Target, nucleotide exchange factor GrpE from a Candidatus Pacearchaeota archaeon (possibly a single domain): MEFDLDMDSGFDWGFTTASADEVEHVKQQSEAINKVVEGSDTVQQHLTGLDTKLEEILSVTRQSWTEQLDQRKVEIEAENKTKFDKLEKMIVPLLQNLAKSSDDPYIYWPKRKQIIEAQMQKILSITRG

Starting design, a 63-residue minibinder: DDYIKINKEKIQAAMDEIRNALKNRGSSDAMKELVKAIIRFLAILMGEDLSEEEIEKLAAKFL

Predicted starting complex, target first:
Amino acid sequence: MEFDLDMDSGFDWGFTTASADEVEHVKQQSEAINKVVEGSDTVQQHLTGLDTKLEEILSVTRQSWTEQLDQRKVEIEAENKTKFDKLEKMIVPLLQNLAKSSDDPYIYWPKRKQIIEAQMQKILSITRG
Amino acid sequence: DDYIKINKEKIQAAMDEIRNALKNRGSSDAMKELVKAIIRFLAILMGEDLSEEEIEKLAAKFL
């Protein structure tokens, strides 16, 4: 590999007098294109870095939402089990008492409507509580 | 007013429905079915004749 850099060749790059301006214009245009290309590459690197950070944020956010949904499912299941147990403890004694009653179709129940309405409020507090 | 007449067939059916709902506590609709069964049972004890639509409306208020 040889460089053709002898003194006569290098210093004889004299201008044909009319082309000096054309050479400078081409050089300036080449430099402007290079600057645009460098600027574009730098912007592309910043955009790629932003995309990577955005993907990391979305991944962490998605994992956090999944963990919160799983925890909420466990809490809902435990709440439902507790509500079921409370309703069972409330209603089973009434069923047992009615099963023990005689063949007489009549039941003596003083304040029946008031008592049932109070039980309905307890059911409401259990189911919505 | 202190005495109520209970249709034993209706009350037995309502009691069985509550027992079945308590047995099926693992289903996705288990709480809704239990609340409906309890409302039907209490309606019978109050002497109320509730339609299925009215029972559904009441159950929705509890859920």

The target site combines a largely hydrophobic helical surface, including F84, L87, I91, L95, L98, I116, M120 and I123, with a short strand, Y106 to Y108. The binder pairs its own strand with that one and lays three helices against the helical surface. Every structure and outcome here is a computer prediction, with no measurement behind it. All substitutions are in the binder.

## Variant 1: K8W

K8, in the binder's first helix, hydrogen bonds to the backbone of target S102. With tryptophan there, computed binding goes up, and K8W becomes the running best. W8 rests against target L98, S101 and S102 and hydrogen bonds to the D104 backbone. The indole probably helps by covering more surface while still offering a hydrogen bond donor.

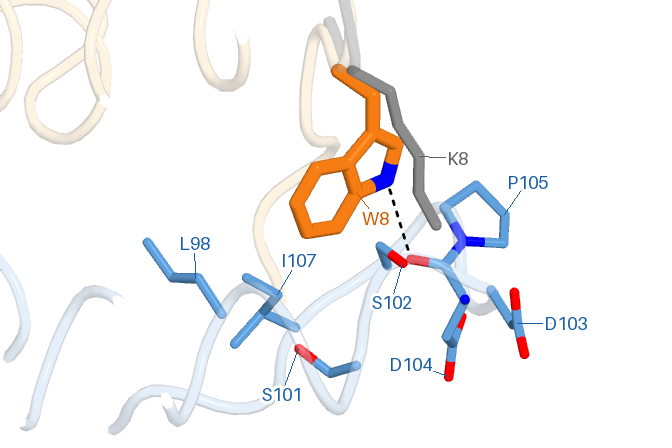
K8W near target L98, S101, S102 and D104, with the old side chain gray, the new one orange and target residues blue. Here and below, any dashes link polar atoms that lie close in one sampled model; the discussion ignores those that don't recur across predictions.

## Variant 2: I6F and I38V

I6, just past the binder's strand, contacts target I107 and makes a backbone hydrogen bond with P105; I38, in the second helix, touches target I91. The pair scores far below the running best. Both positions keep their contacts and F6 adds target W109, but W8 loses its hydrogen bond, and binder F41 and L42 part from target I91 and M120, respectively. Either the larger ring or the shorter valine could be unsettling the fit.

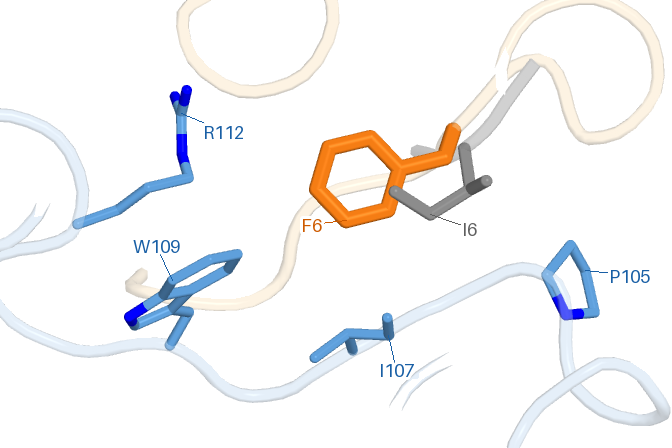
I6F beside target P105, I107, W109 and R112.

## Variant 3: M15F and F62H

M15, in the first helix, meets target L95 and A99. F62, in the third, lies against target M120, I123 and L124, with a backbone hydrogen bond to T127. Predicted binding is far worse, and the complex has no reliable geometry from which to read contacts. A rigid ring at 15 may crowd the interface, or polar histidine may suit its hydrophobic surroundings poorly.

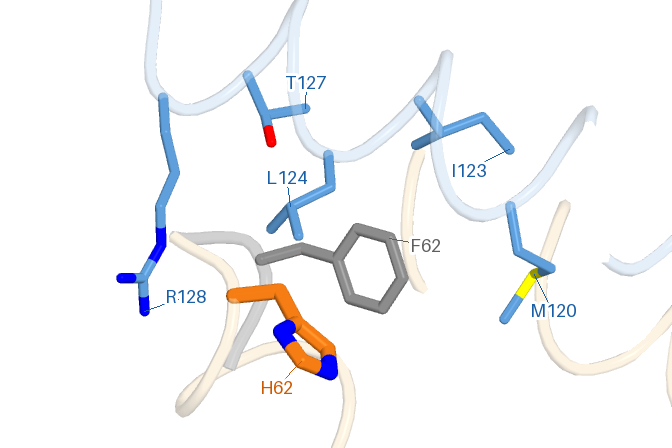
F62H laid onto the earlier design's pose, near target M120, I123, L124 and T127.

## Variant 4: A60L

A60, in the third helix, only grazes target R128. Leucine leaves computed binding about level and is not kept. L60 finds no lasting target contact, so its extra hydrophobic surface seems to go unused.

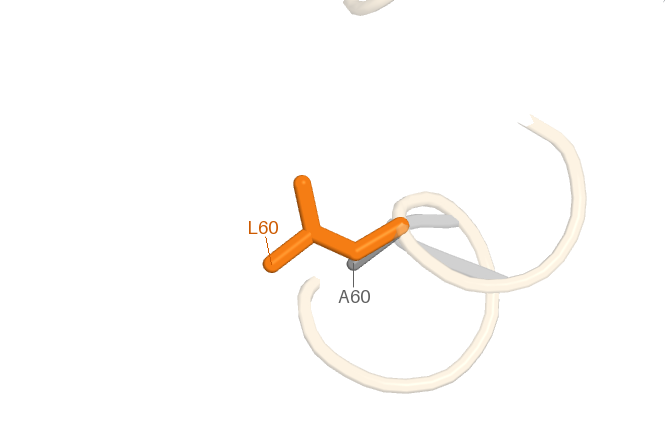
A60L, with no target residue near enough to draw.

## Variant 5: D2A and L42A

D2, in the binder's opening loop, touches target Y108 and P110 and makes a backbone hydrogen bond with W109. L42, in the second helix, contacts target I116 and M120. The double substitution scores about the same and is set aside. A2 preserves the aspartate's contacts, while A42 keeps only M120. Binder I38 and L45 pick up target M120 and I116, respectively, which may compensate, though some nearby contacts lapse.

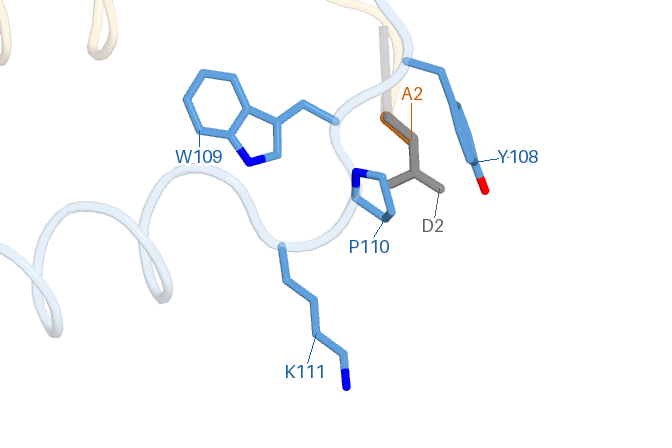
D2A beside target Y108, W109 and P110.

## Variant 6: D1S and I4L

D1, at the binder's N-terminus, has no regular target partner; I4, in the strand, pairs its backbone with target I107 and touches R112. Together the substitutions are predicted to stabilize the complex, and both enter the running best. S1 stays free, L4 keeps the same partners, and binder Y3 gains target Y106. The strand may sit better, though neither substitution can be credited alone.

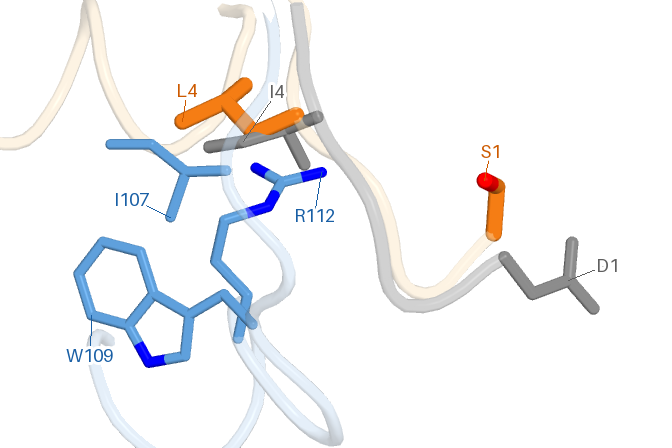
I4L and D1S, with target I107, W109 and R112.

## Variant 7: Y3K and L45Y

Y3, in the strand, lies against target Y106 and Y108. L45, in the second helix, contacts target L98 and W109, and its backbone hydrogen bonds to R112. Computed binding drops sharply, and no dependable pose emerges. Losing the aromatic contact at 3 and forcing a larger, more polar group in at 45 are both plausible causes.

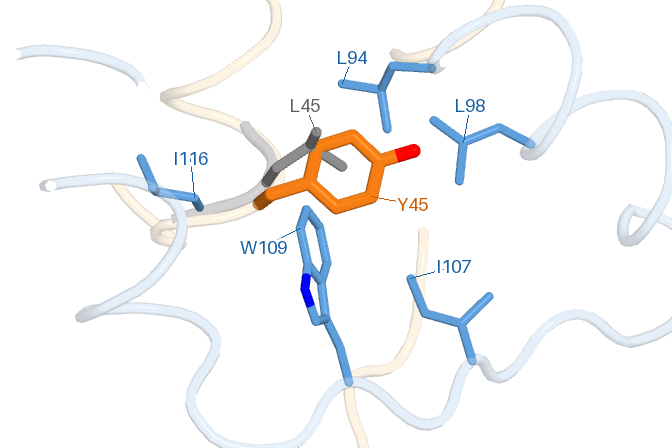
L45Y among target L94, L98, W109 and I116.

## Variant 8: D2F

D2 still sits against target Y108 and P110, its backbone bonded to W109. Phenylalanine here is predicted to bind worse. F2 has the same partners, so the contacts do not explain the decline.

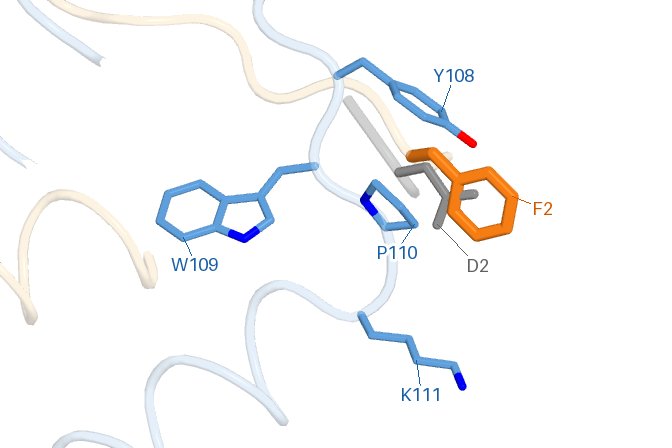
D2F next to target Y108, W109 and P110.

## Variant 9: R25G

R25, in the loop after the first helix, leans on target F84 and forms salt bridges with D85 and E88. Glycine is predicted to destabilize the complex. The salt bridges vanish, G25 hardly reaches F84, and binder L22, M31 and I38 lose hydrophobic contacts. A new backbone hydrogen bond from binder G26 to target N80 apparently cannot replace the arginine's charge pairing and packing.

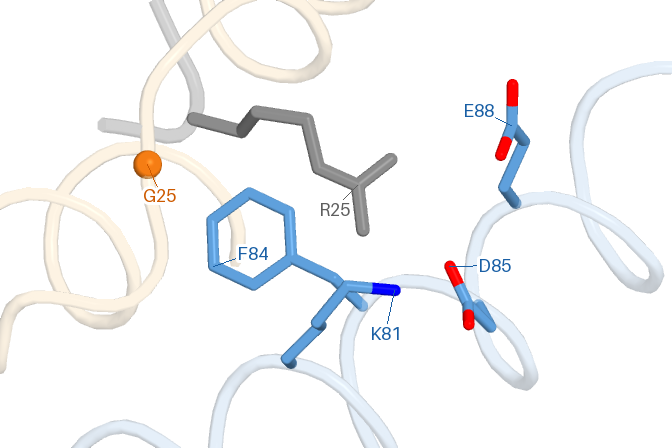
R25G near target F84, D85 and E88.

## Variant 10: F62I

F62 covers target M120, I123 and L124 and bonds through its backbone to T127. With isoleucine, computed binding goes down. I62 touches target I123 and T127 and adds a backbone hydrogen bond to R128, but gives up M120 and L124. The shorter, branched side chain probably cannot span this patch as the ring does.

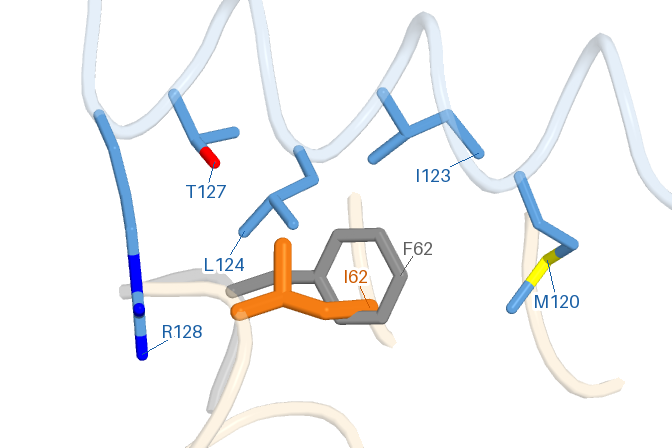
F62I against target M120, I123, L124, T127 and R128.

## Variant 11: R19W

R19, in the first helix, just brushes target L95 and A99. Tryptophan is expected to neither help nor hurt, and arginine stays. W19 does settle against target V92 and L95, so added hydrophobic contact does not guarantee a predicted gain.

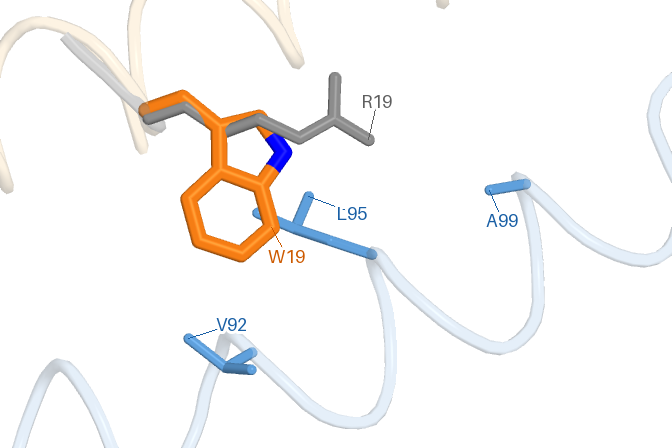
R19W near target V92, L95 and A99.

## Variant 12: Q12R and F41L

Q12, in the first helix, makes no consistent target contact; F41, in the second, touches target I91, L94, L95 and L98. This variant scores above the running best and replaces it. R12 only skims target S102, L41 retains just L98, and binder L45 gains target L94. Leucine may let the helix sit more comfortably, or arginine may favor the acidic loop beyond target S102; the two effects cannot be separated.

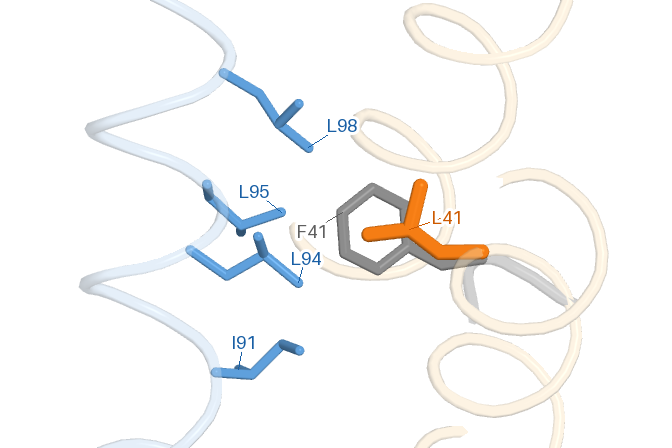
F41L facing target I91, L94, L95 and L98.

## Variant 13: V35I and L42F

In the second helix, V35 is marginally in reach of target L87 and T127, while L42 contacts target I116 and M120. Computed binding holds steady, and neither substitution is kept. I35 meets target T127 and F42 adds I91, Q119 and I123, but binder L45 loses target L94 and L98. The gains and losses may cancel.

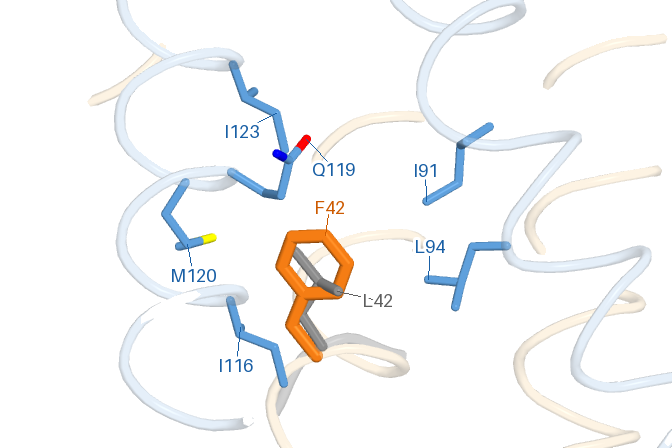
L42F among target I91, I116, Q119, M120 and I123.

## Variant 14: V35I and E53D

V35 lies at the fringe of target L87 and T127, and E53, in the third helix, has no stable target partner. The pair scores level with the running best, which stands. I35 again reaches target T127, D53 remains unengaged, and binder L45 slips off target L94. One extra carbon at 35 seems to matter little.

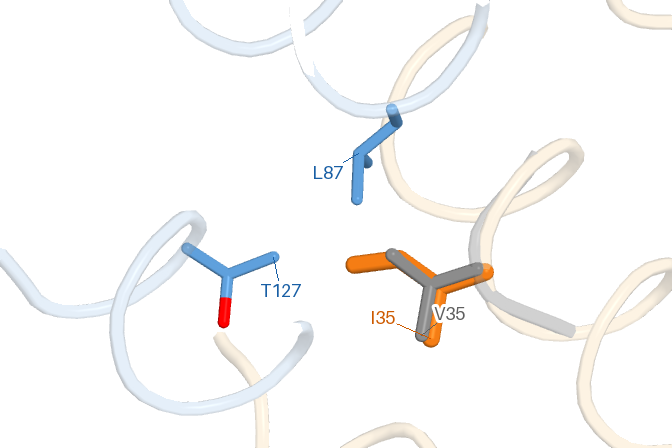
V35I near target L87 and T127.

## Variant 15: L4R and A21K

L4 pairs with the backbone of target I107 and rests on R112; A21, in the first helix, lightly touches target F84. The substitutions are expected to hurt binding. R4 keeps the backbone pairing but puts positive charge beside target R112, and binder Y3 and L22 lose target Y106 and F84, respectively. Repulsion is a likely cause, although K21, still only grazing F84, may contribute.

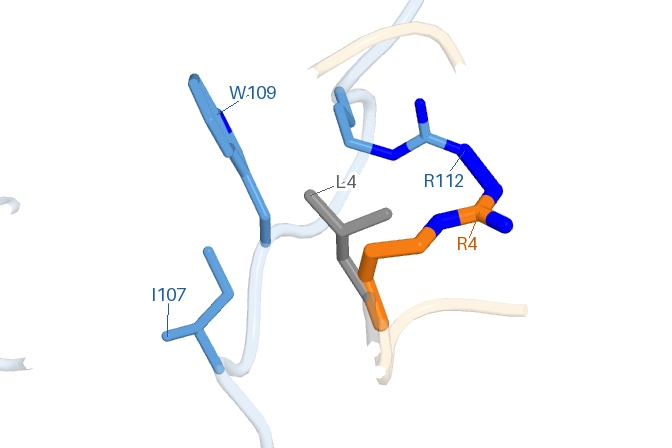
L4R beside target I107, W109 and R112.

## Variant 16: I6P and V35M

I6 contacts target I107 and hydrogen bonds to the P105 backbone, while V35 scarcely meets target L87 and T127. Predicted binding is essentially unchanged, and the pair is dropped. P6 keeps I107 but, lacking an amide hydrogen, loses the bond. M35 extends to target L87, I123 and T127, and binder L4, M46 and L63 also gain contacts, perhaps offsetting that loss.

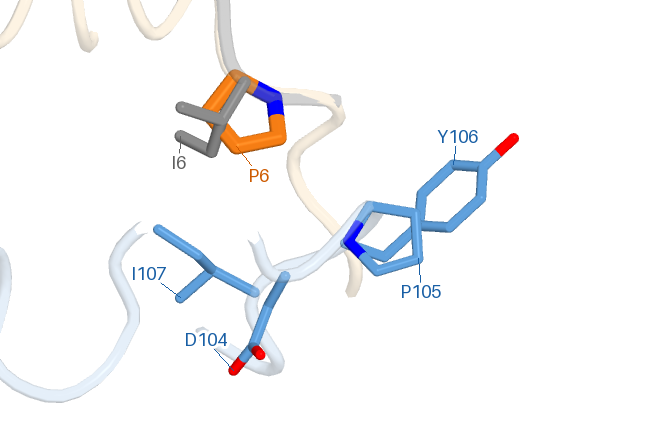
I6P near target P105, Y106 and I107.

## Variant 17: E52D

E52, in the third helix, has no sustained contact with the target. Aspartate scores about the same and is not adopted. D52 is equally uninvolved, as might be expected from shortening a side chain without changing its charge.

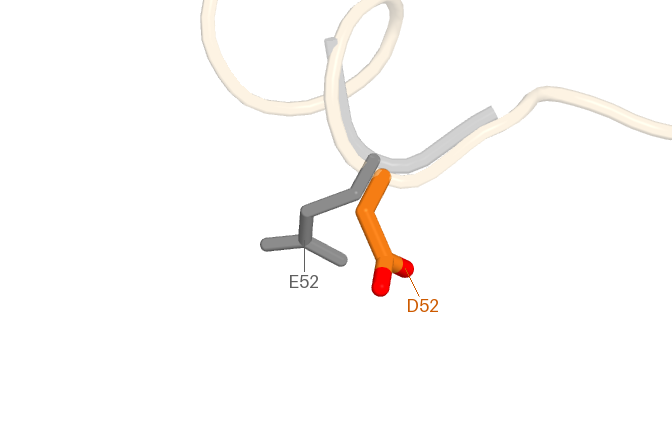
E52D, too far from the target for any of its residues to be drawn.

## Variant 18: L42F

L42, which lies on target I116 and M120, now changes alone. Computed binding again stays about level, so leucine remains. F42 adds target I91, Q119 and I123, while binder L45 loses target L94 and L98. The ring appears to gain contact at its neighbor's expense.

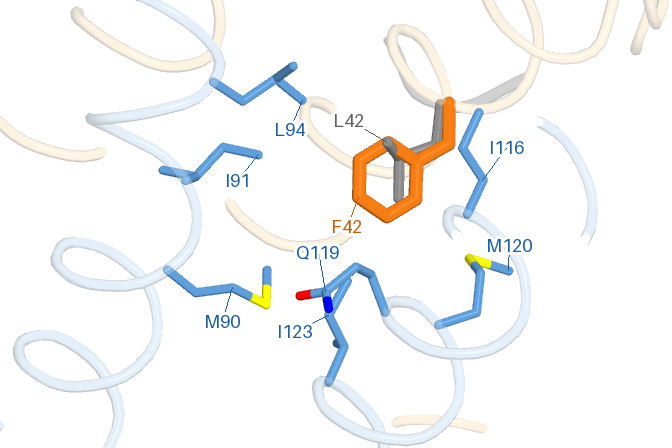
L42F surrounded by target I91, L94, I116, Q119, M120 and I123.

## Variant 19: D2N

D2 touches target Y108 and P110, with its backbone hydrogen bond to W109. Asparagine makes no clear difference to predicted binding and is not kept. N2 retains those contacts, though binder L45 loses target L94. As with alanine, the result suggests that negative charge is dispensable here.

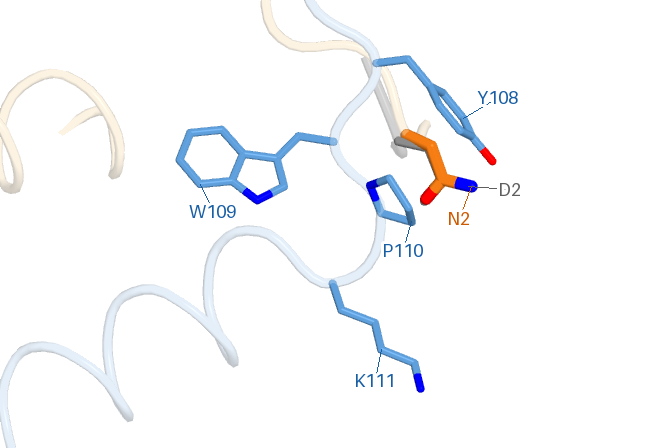
D2N alongside target Y108, W109 and P110.

## The resulting design

The overall best is variant 12, which carries D1S, I4L, K8W, Q12R and F41L: SDYLKINWEKIRAAMDEIRNALKNRGSSDAMKELVKAIIRLLAILMGEDLSEEEIEKLAAKFL

It is predicted to bind far better than the starting design, with a confidently modelled interface.

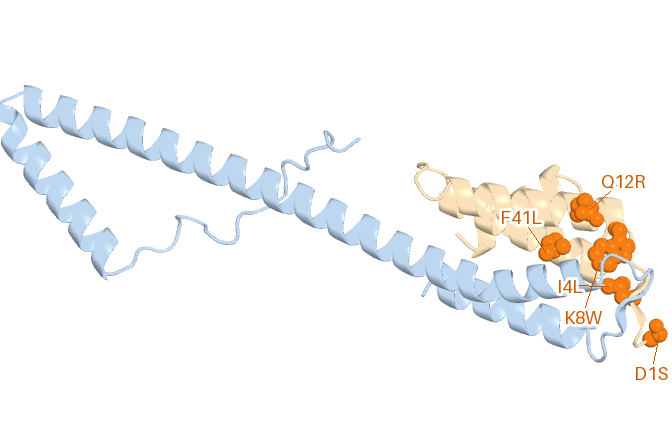
The whole final complex, with the target pale blue, the binder pale orange and side chains that differ from the start as orange spheres.

## What the target favors

The predictions favor backbone pairing from binder positions 2, 4 and 6 to target W109, I107 and P105, with Y3 against target Y106 and Y108. Position 2 accepts small or polar side chains, and position 4 suits leucine. Tryptophan at 8, covering target L98 and S102, is the only gain traced to a single substitution.

Along the helices, the favored surface is mostly aliphatic: binder M15, I18, L22, M31, L34, I38, L41, L42, L45 and M46 cover the target from F84 to A99 and around I116 and M120. Binder R25 supplies positive charge for target D85 and E88, and F62 a broad hydrophobic ring for target M120, I123 and L124.

The predictions argue against phenylalanine at 2, glycine at 25, isoleucine at 62 and, probably, positive charge beside target R112. New aromatics at 6, 15 or 45 deserve caution, although each came with a second substitution. Extra bulk at 19, 35, 42 or 60 brings no predicted gain, even where it adds contacts.